# A nanobody against a peptidylprolyl isomerase

Picture a pocket lined with aromatic rings, with a proline-bearing loop beside it. That was the surface our binder covered on its target, a peptidylprolyl isomerase from Ecdysozoa. The binder was a nanobody of 116 residues, and we will number each chain sequentially, without an antibody numbering scheme. Every structure and binding effect here was estimated by computation, and none was tested at the bench.

The target: MSVEIETMSEGDKSTFPKDGQKVSCHYVLTLQNGKKVDSSRDRGRPFQFTMGKNEVIKGWENGLARMSVGQRAKVTIQPDMGYGSHGVPGCIPPNSVLTFDIELLRVD

The starting nanobody: EVQLVESGGGQVETGGSLRLSCQASGSTFSLFNIAWFRQRPGKEREFVATIKSKDGSTTYGSSVKGRFTISRDNAKSTVYLQMNSLKPEDTAVYYCYAADPVRASWGQGTQVTVSS

The two are predicted to dock like this:
């Protein structure tokens, strides 16, 4: 419920990120009002982080653990798994539902 | 990941000033919007001030506008909160908060006590 995944393109259905592994992905963040807030695609290089190290919001850890390599999905994150009542001042309002278009490229 | 360490809290008389510091470690300081939040006794955390990473623009909560100034020193990976004309109502634990669109970190907080 707090993290919903709608597959746009299927992955391999066998390689899922595990704690300690480095994840490479592309993402586009859109708010419910349609505003694009951020995009790794606009920067022209994948975003990388390590699973299980609290490097990303809770909704990302939950969502990417349920995605396989090659999958592209719309990942909708409720505030309790995102930025809650604090938001990202100047960027993401309080209590925002986050819509991420995430493509999982590789796991190392 | 980014780690945040607040300092500069303490006890001060009404009308006094304090400067809080939030020093970031972990090498990604320039990418984060930095904010100060505070938690007054018996209240939820409330927004105080923010400074954007992109253009350095600042925004203030209505109760502190005109009295508090946020600034950043990228060379020292530090954000400051200059607090002037302090009132007893400003007594709170002040938290540094670093966030970008995919991650966030809170500091442990620093106590500010304003006595009458």
């Amino acid at each position: 419920m707090s993290v919903e995944i709608e597959t746009m393109s299927e992955g391999d259905k066998s390689t899922f990120p595990k704690d300690g592994q480095k994840v490479s992905c592309h993402y586009v963040l859109t708010l419910q009002n349609g505003k694009k807030v951020d995009s790794s695609r606009d920067r022209g290089r994948p975003f990388q982080f390590t699973m299980g190290k609290n490097e990303v919001i809770k909704g990302w850890e939950n969502g990417l653990a349920r995605m396989s390599v090659g999958q592209r999905a719309k990942v909708t994150i409720q505030p309790d798994m995102g930025y809650g009542s604090h938001g990202v001042p100047g960027c993401i309002p309080p209590n925002s539902v986050l819509t991420f278009d995430i493509e999982l490229l590789r796991v190392d | 990941e980014v780690q945040l360490v607040e300092s500069g809290g303490g006890q001060v008389e009404t009308g006094g000033s304090l400067r809080l510091s939030c020093q970031a470690s972990g090498s990604t300081f320039s990418l984060f919007n930095i904010a100060w939040f505070r938690q007054r006794p018996g209240k939820e955390r409330e927004f105080v001030a923010t400074i954007k990473s992109k253009d350095g623009s600042t925004t203030y909560g209505s109760s502190v506008k005109g009295r508090f100034t946020i600034s950043r020193d990228n060379a020292k990976s530090t954000v400051y909160l200059q607090m002037n004309s302090l009132k007893p109502e400003d007594t709170a634990v002040y938290y540094c908060y670093a966030a970008d669109p995919v991650r966030a970190s809170w500091g442990q907080g620093t106590q500010v006590t304003v006595s009458s």

The binder's CDR3 reached into the pocket, among target Tyr27, Phe47, Trp60 and Phe100, and its backbone hydrogen-bonded to target Tyr83. Next door, framework and CDR residues gathered around the target loop from His86 to Gly90. At each step, a script edited the best design so far, which we will call the baseline.

## The proline loop and the pocket

Step 1 was p.Tyr97Phe + p.Arg103Ala. Binder Tyr97 had hydrogen-bonded to the backbone of target Gly87 and rested against Pro89. Binder Arg103 had touched target Glu55, with its backbone bonded to Tyr83. Predicted binding with this pair worsened, and the model could not place the nanobody reliably. Losing a hydroxyl or a long, charged side chain may have mattered, but we cannot separate the two.

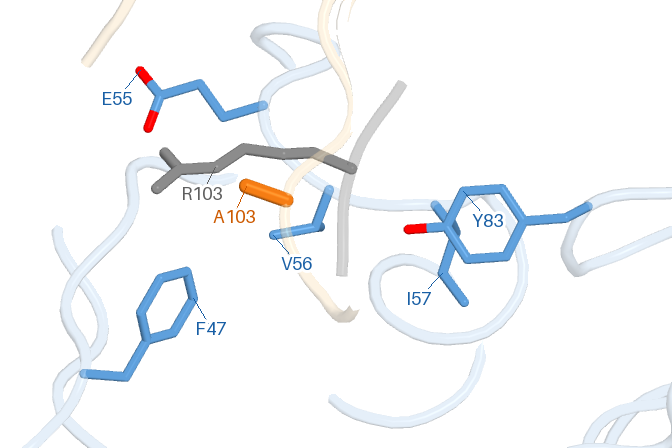
Here is p.Arg103Ala near target Phe47, Glu55 and Tyr83, with the old side chain gray, the new one orange and the target's residues blue. The close-ups each come from a single predicted structure, whose polar contacts are dashed; only those that persist from model to model count as bonds in the text.

Step 2 brought p.Thr50Pro + p.Ala99Ser + p.Pro101Val. Binder Thr50 had touched target Pro89, and binder Ala99 had touched Val88. Binder Pro101 had lain against target Asp38, its backbone bonded to Tyr83. The predicted outcome was a decline, with no dependable bound structure. Adding one proline and removing another could have disturbed the backbone in both places.

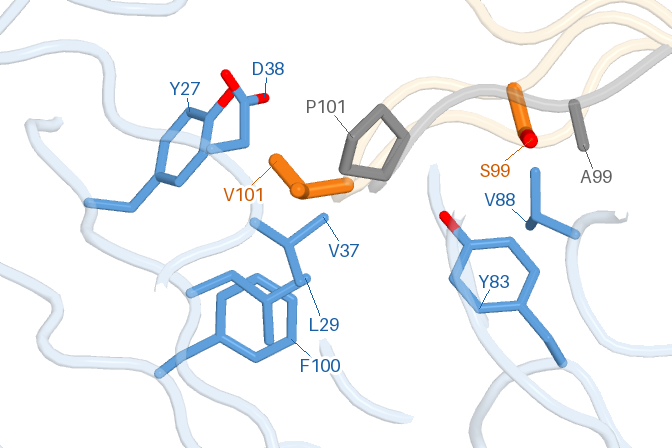
The edits p.Pro101Val + p.Ala99Ser are shown with target Asp38, Tyr83 and Val88.

Step 3 combined p.Tyr97Leu + p.Ala99Lys + p.Val102Ala. Binder Tyr97 and Ala99 had faced the target loop, while Val102 had sat among the pocket's rings, its backbone bonded to target Ile57 and Tyr83. Of baseline and variant, the better predicted binder was the baseline. The variant's placement was uncertain. Alanine may have underfilled the pocket, or lysine crowded the loop.

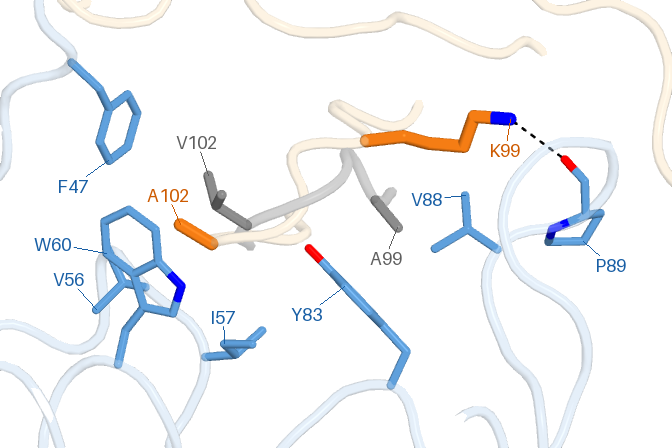
Target Phe47, Trp60 and Val88 accompany p.Val102Ala + p.Ala99Lys.

Step 4 was p.Ala35Leu + p.Tyr97Ile + p.Pro101Glu. Binder Ala35 and Tyr97 had both touched target Pro89, and binder Pro101 had adjoined Asp38. Modelled binding worsened, again without a trustworthy complex. A glutamate beside an aspartate invites repulsion, although the reshaping around Pro89 could equally have been responsible.

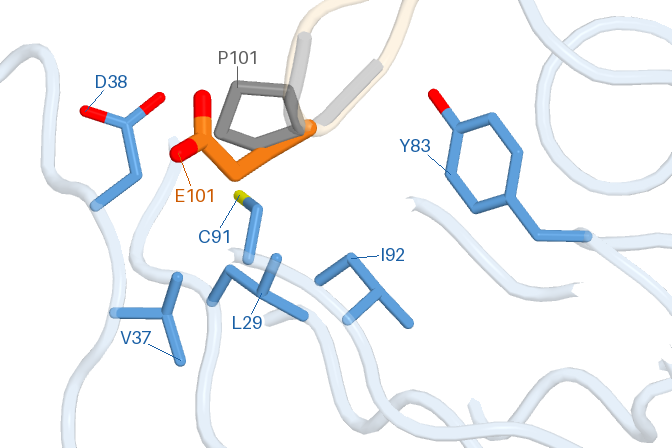
This view shows p.Pro101Glu with target Leu29, Asp38 and Tyr83.

## The tip of CDR3 and its flanks

Step 5 made a single edit, p.Val102Tyr, at the binder valine that had touched target Tyr27, Phe47, Trp60 and Phe100. The computed result was a decline, and no clear binding arrangement emerged. An aromatic pocket might seem to invite another ring, but tyrosine was probably too large to fit with the backbone hydrogen bonds intact.

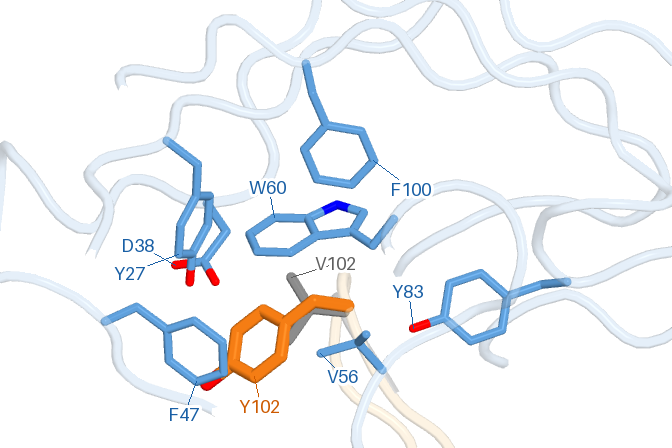
The edit p.Val102Tyr appears with target Tyr27, Phe47, Trp60 and Phe100.

Step 6 tried p.Thr50Arg + p.Val102Ile + p.Arg103Lys. The old binder residues had touched target Pro89, the pocket and Glu55, respectively. Between the two designs, the prediction favored the baseline, and the variant could not be positioned with confidence. Two of these edits look conservative, but they came with a bulky arginine by Pro89, so the cause stayed open.

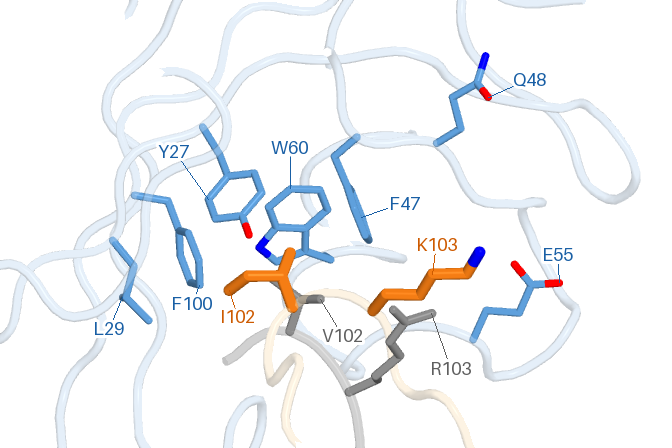
We see p.Val102Ile + p.Arg103Lys with target Phe47, Glu55 and Trp60.

Step 7 was p.Ala99Leu alone, where the binder's methyl group had met target Val88. Predicted binding worsened, and the model found no convincing fit. Leucine and valine often pair well, so my inference is that space was lacking.

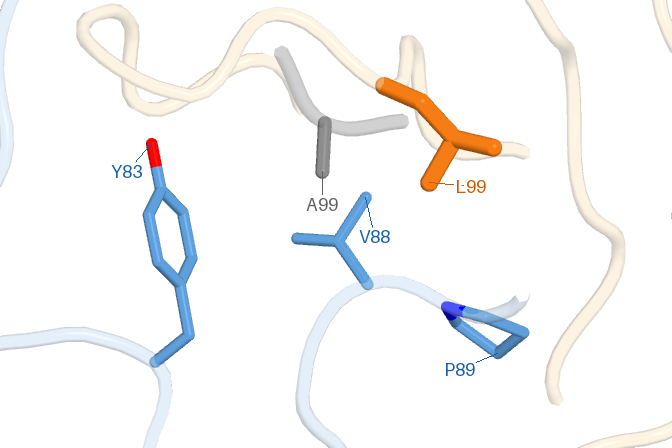
Target Tyr83, Val88 and Pro89 are drawn around p.Ala99Leu.

## CDR2 and the pocket entrance

Step 8 introduced p.Lys52Arg. Binder Lys52 had touched target Gly90 and hydrogen-bonded to its backbone. The predicted outcome was essentially no change, and the baseline stayed. Arg52 still touched Gly90 but lacked the hydrogen bond, suggesting that this bond contributed little.

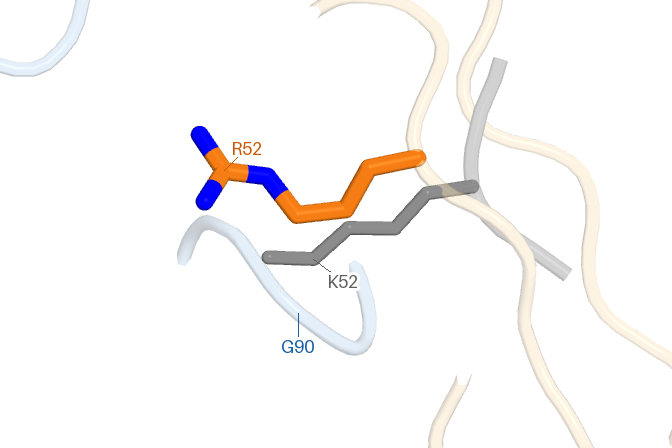
Here p.Lys52Arg is shown beside target Gly90.

Step 9 was p.Arg103Leu, replacing the binder arginine that had lain against target Glu55 and bonded to Tyr83 through its backbone. The better binder in the prediction was the baseline, and the variant had no reliable placement. Leucine has the same backbone groups, so arginine's reach or its charge near the glutamate probably mattered.

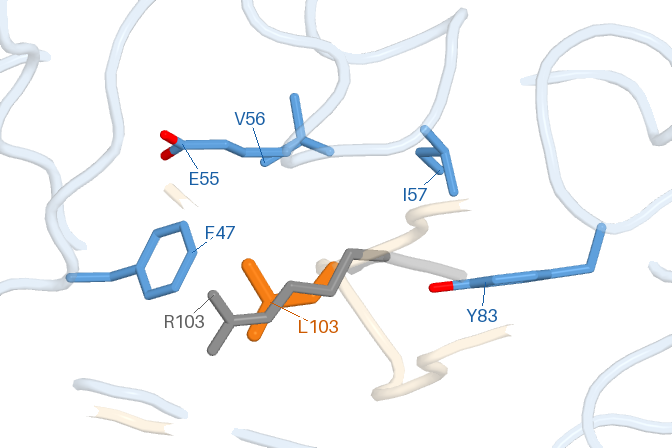
The edit p.Arg103Leu is drawn with target Phe47, Glu55 and Tyr83.

Step 10 combined p.Asp100Thr + p.Pro101Ser + p.Val102Thr. All three binder residues had bonded to target Tyr83 through their backbones, with Pro101 against Asp38 and Val102 in the pocket. Predicted binding improved greatly, and this became the baseline.

The backbone bonds survived, and binder Ser101 added hydrogen bonds to target Tyr27 and Asp38. Binder Thr102, much like valine in shape, stayed against target Tyr27, Phe47 and Trp60, though it lost Phe100. Binder Arg103 gained a bond to the backbone of target Glu55. Serine's pairing with the pocket's polar groups is an attractive explanation, but the credit belongs to the three edits together.

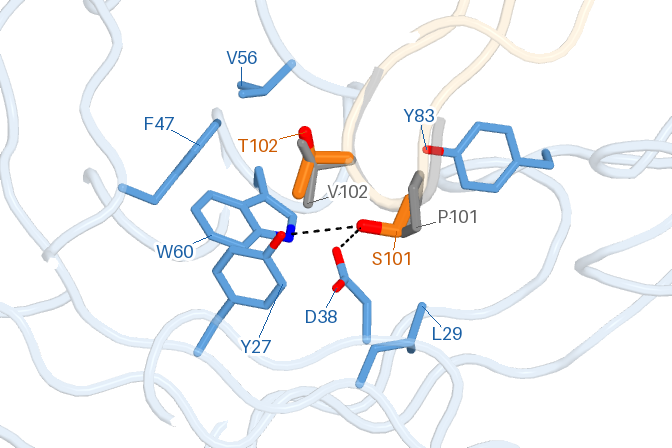
Target Tyr27, Asp38, Trp60 and Tyr83 frame p.Val102Thr + p.Pro101Ser.

## CDR1 and the approach to the pocket

Step 11 brought p.Asn33Ile + p.Tyr97Leu. In this baseline, binder Asn33 had touched target Val88, while binder Tyr97 had met Gly87 and Pro89. The modelled outcome was a decline. Ile33 reached both Val88 and Pro89, but Leu97 only grazed the loop and made no hydrogen bond. The loss of tyrosine's contacts plausibly outweighed the added nonpolar contact.

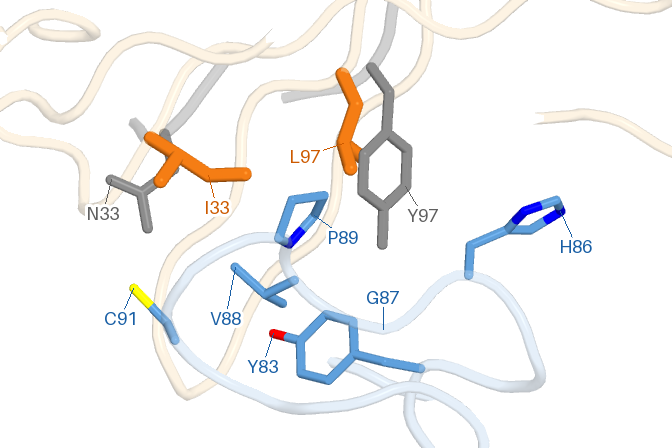
We see p.Tyr97Leu + p.Asn33Ile with target Gly87, Val88 and Pro89.

Step 12 was p.Thr100Ile, at a binder residue that had met the target only through a backbone bond to Tyr83. Of the two designs, the baseline was predicted to bind far better, and the variant's position was unresolved. The contacts did not explain this. Perhaps a polar side chain helped CDR3 hold its shape.

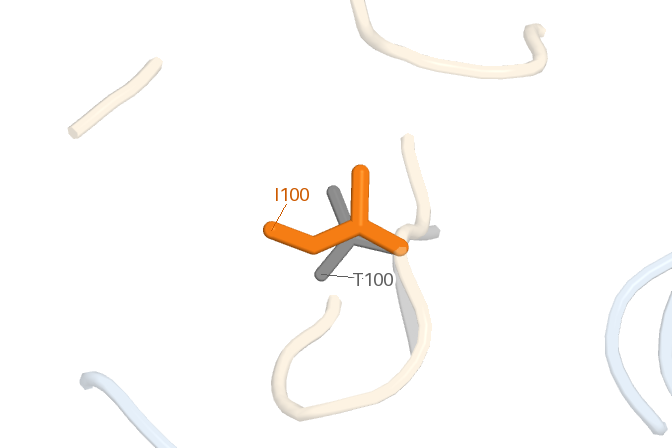
The edit p.Thr100Ile is shown alone, with no target residue close enough to draw.

Step 13 tried p.Ala99Ile, again at the binder alanine against target Val88. Computed binding worsened sharply, leaving no credible complex. As with leucine, a larger side chain probably crowded a narrow gap.

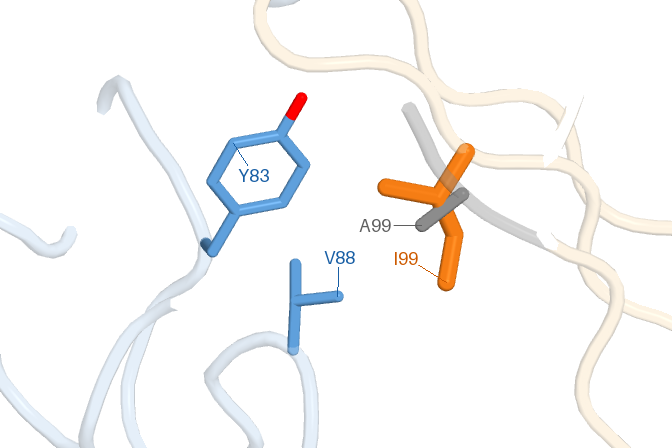
This view shows p.Ala99Ile with target Tyr83 and Val88.

Step 14 made the edits p.Asn33Thr + p.Thr100Leu + p.Thr102Ile. Binder Asn33 had touched target Val88, Thr100 had bonded to Tyr83, and Thr102 had occupied the pocket. The predicted outcome was a steep decline, with no settled placement. This echoed the earlier nonpolar edit at binder position 100, though the other two edits may have contributed.

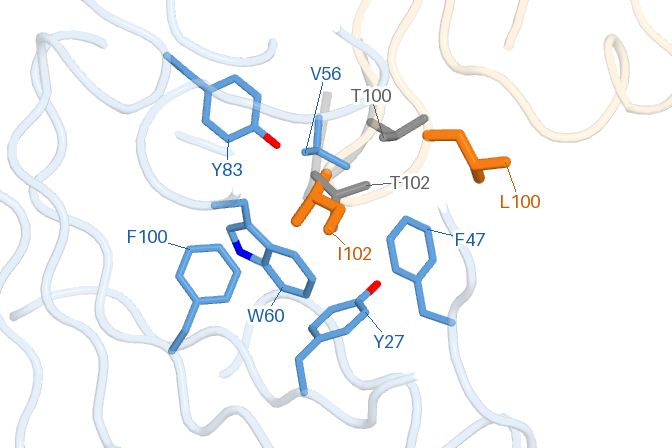
Target Tyr27, Trp60 and Tyr83 appear with p.Thr102Ile + p.Thr100Leu.

## Around target Tyr83 and Val88

Step 15 was p.Ala104Glu, where the binder alanine had rested on target Tyr83. Of the two designs, the better predicted binder was the variant, which became the baseline. Glu104 kept the Tyr83 contact. Binder Tyr97 now touched target His86, and binder Arg103 traded its bond to the backbone of target Glu55 for one to that of Gln48. Glutamate may have suited the nearby histidine, or subtly reseated CDR3.

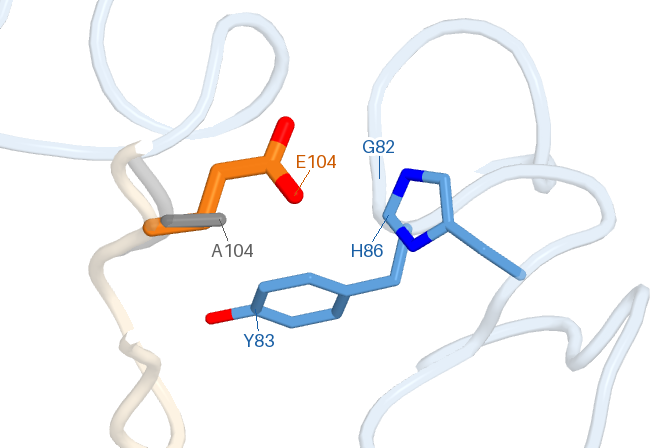
The edit p.Ala104Glu is drawn with target Gly82, Tyr83 and His86.

Step 16 paired p.Ser53Ala + p.Ala99Gly. Binder Ser53 had made no lasting target contact, and binder Ala99 had touched target Val88. Predicted binding improved, and both edits were kept.

Ala53 likewise made no steady contact, and Gly99 only brushed Val88. Binder Tyr97 now reached target Val88, binder Asn33 bonded to the backbone of Pro89, and binder Arg103 regained its bond to Glu55. Binder Ser101 lost its backbone bond to target Tyr83. Glycine may have let the loop settle closer, although neither edit was tried alone.

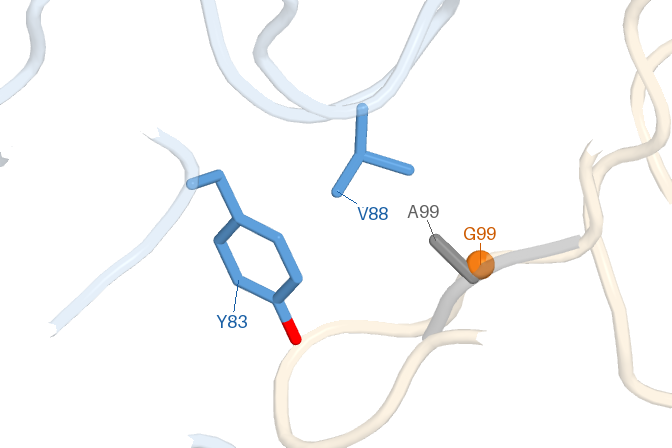
Here p.Ala99Gly is shown with target Tyr83 and Val88.

## The interface as a whole

The best design thus carried p.Ser53Ala + p.Ala99Gly + p.Asp100Thr + p.Pro101Ser + p.Val102Thr + p.Ala104Glu. It was predicted to bind far better than the starting nanobody, with a confidently modelled interface. In that model, binder Glu104 also hydrogen-bonded to target His86, and binder Thr102 again touched target Phe100.

The final nanobody: EVQLVESGGGQVETGGSLRLSCQASGSTFSLFNIAWFRQRPGKEREFVATIKAKDGSTTYGSSVKGRFTISRDNAKSTVYLQMNSLKPEDTAVYYCYAGTSTRESWGQGTQVTVSS

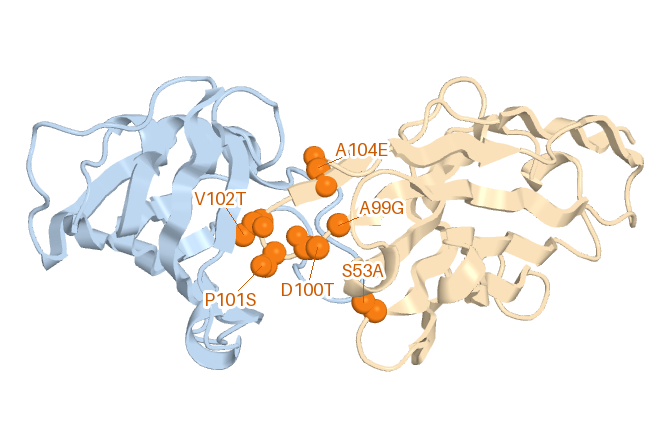
The whole final complex is shown with the target pale blue, the binder pale orange and the side chains that differ from the start as orange spheres.

So what did this target want? In the pocket, the predictions favored a compact CDR3 tip with its backbone bonded to target Ile57 and Tyr83. They favored small hydroxyl-bearing residues at binder positions 100 to 102 as a set, with serine facing target Tyr27 and Asp38 and threonine among the rings. At the rim, they favored binder Arg103 toward target Gln48 and Glu55, and binder Glu104 by Tyr83 and His86.

Along the target's proline loop, the preferred design kept binder Tyr97, although that residue was never edited alone, and the untouched framework rings of binder Phe37, Phe47 and Trp106. Binder position 99 did best with a very small residue, while position 52 accepted lysine or arginine.

The predictions argued against bulk at binder position 99, isoleucine at 100, tyrosine at 102 and leucine at 103. Even on this aromatic surface, they favored close fit and well-placed polar groups over added hydrophobic bulk.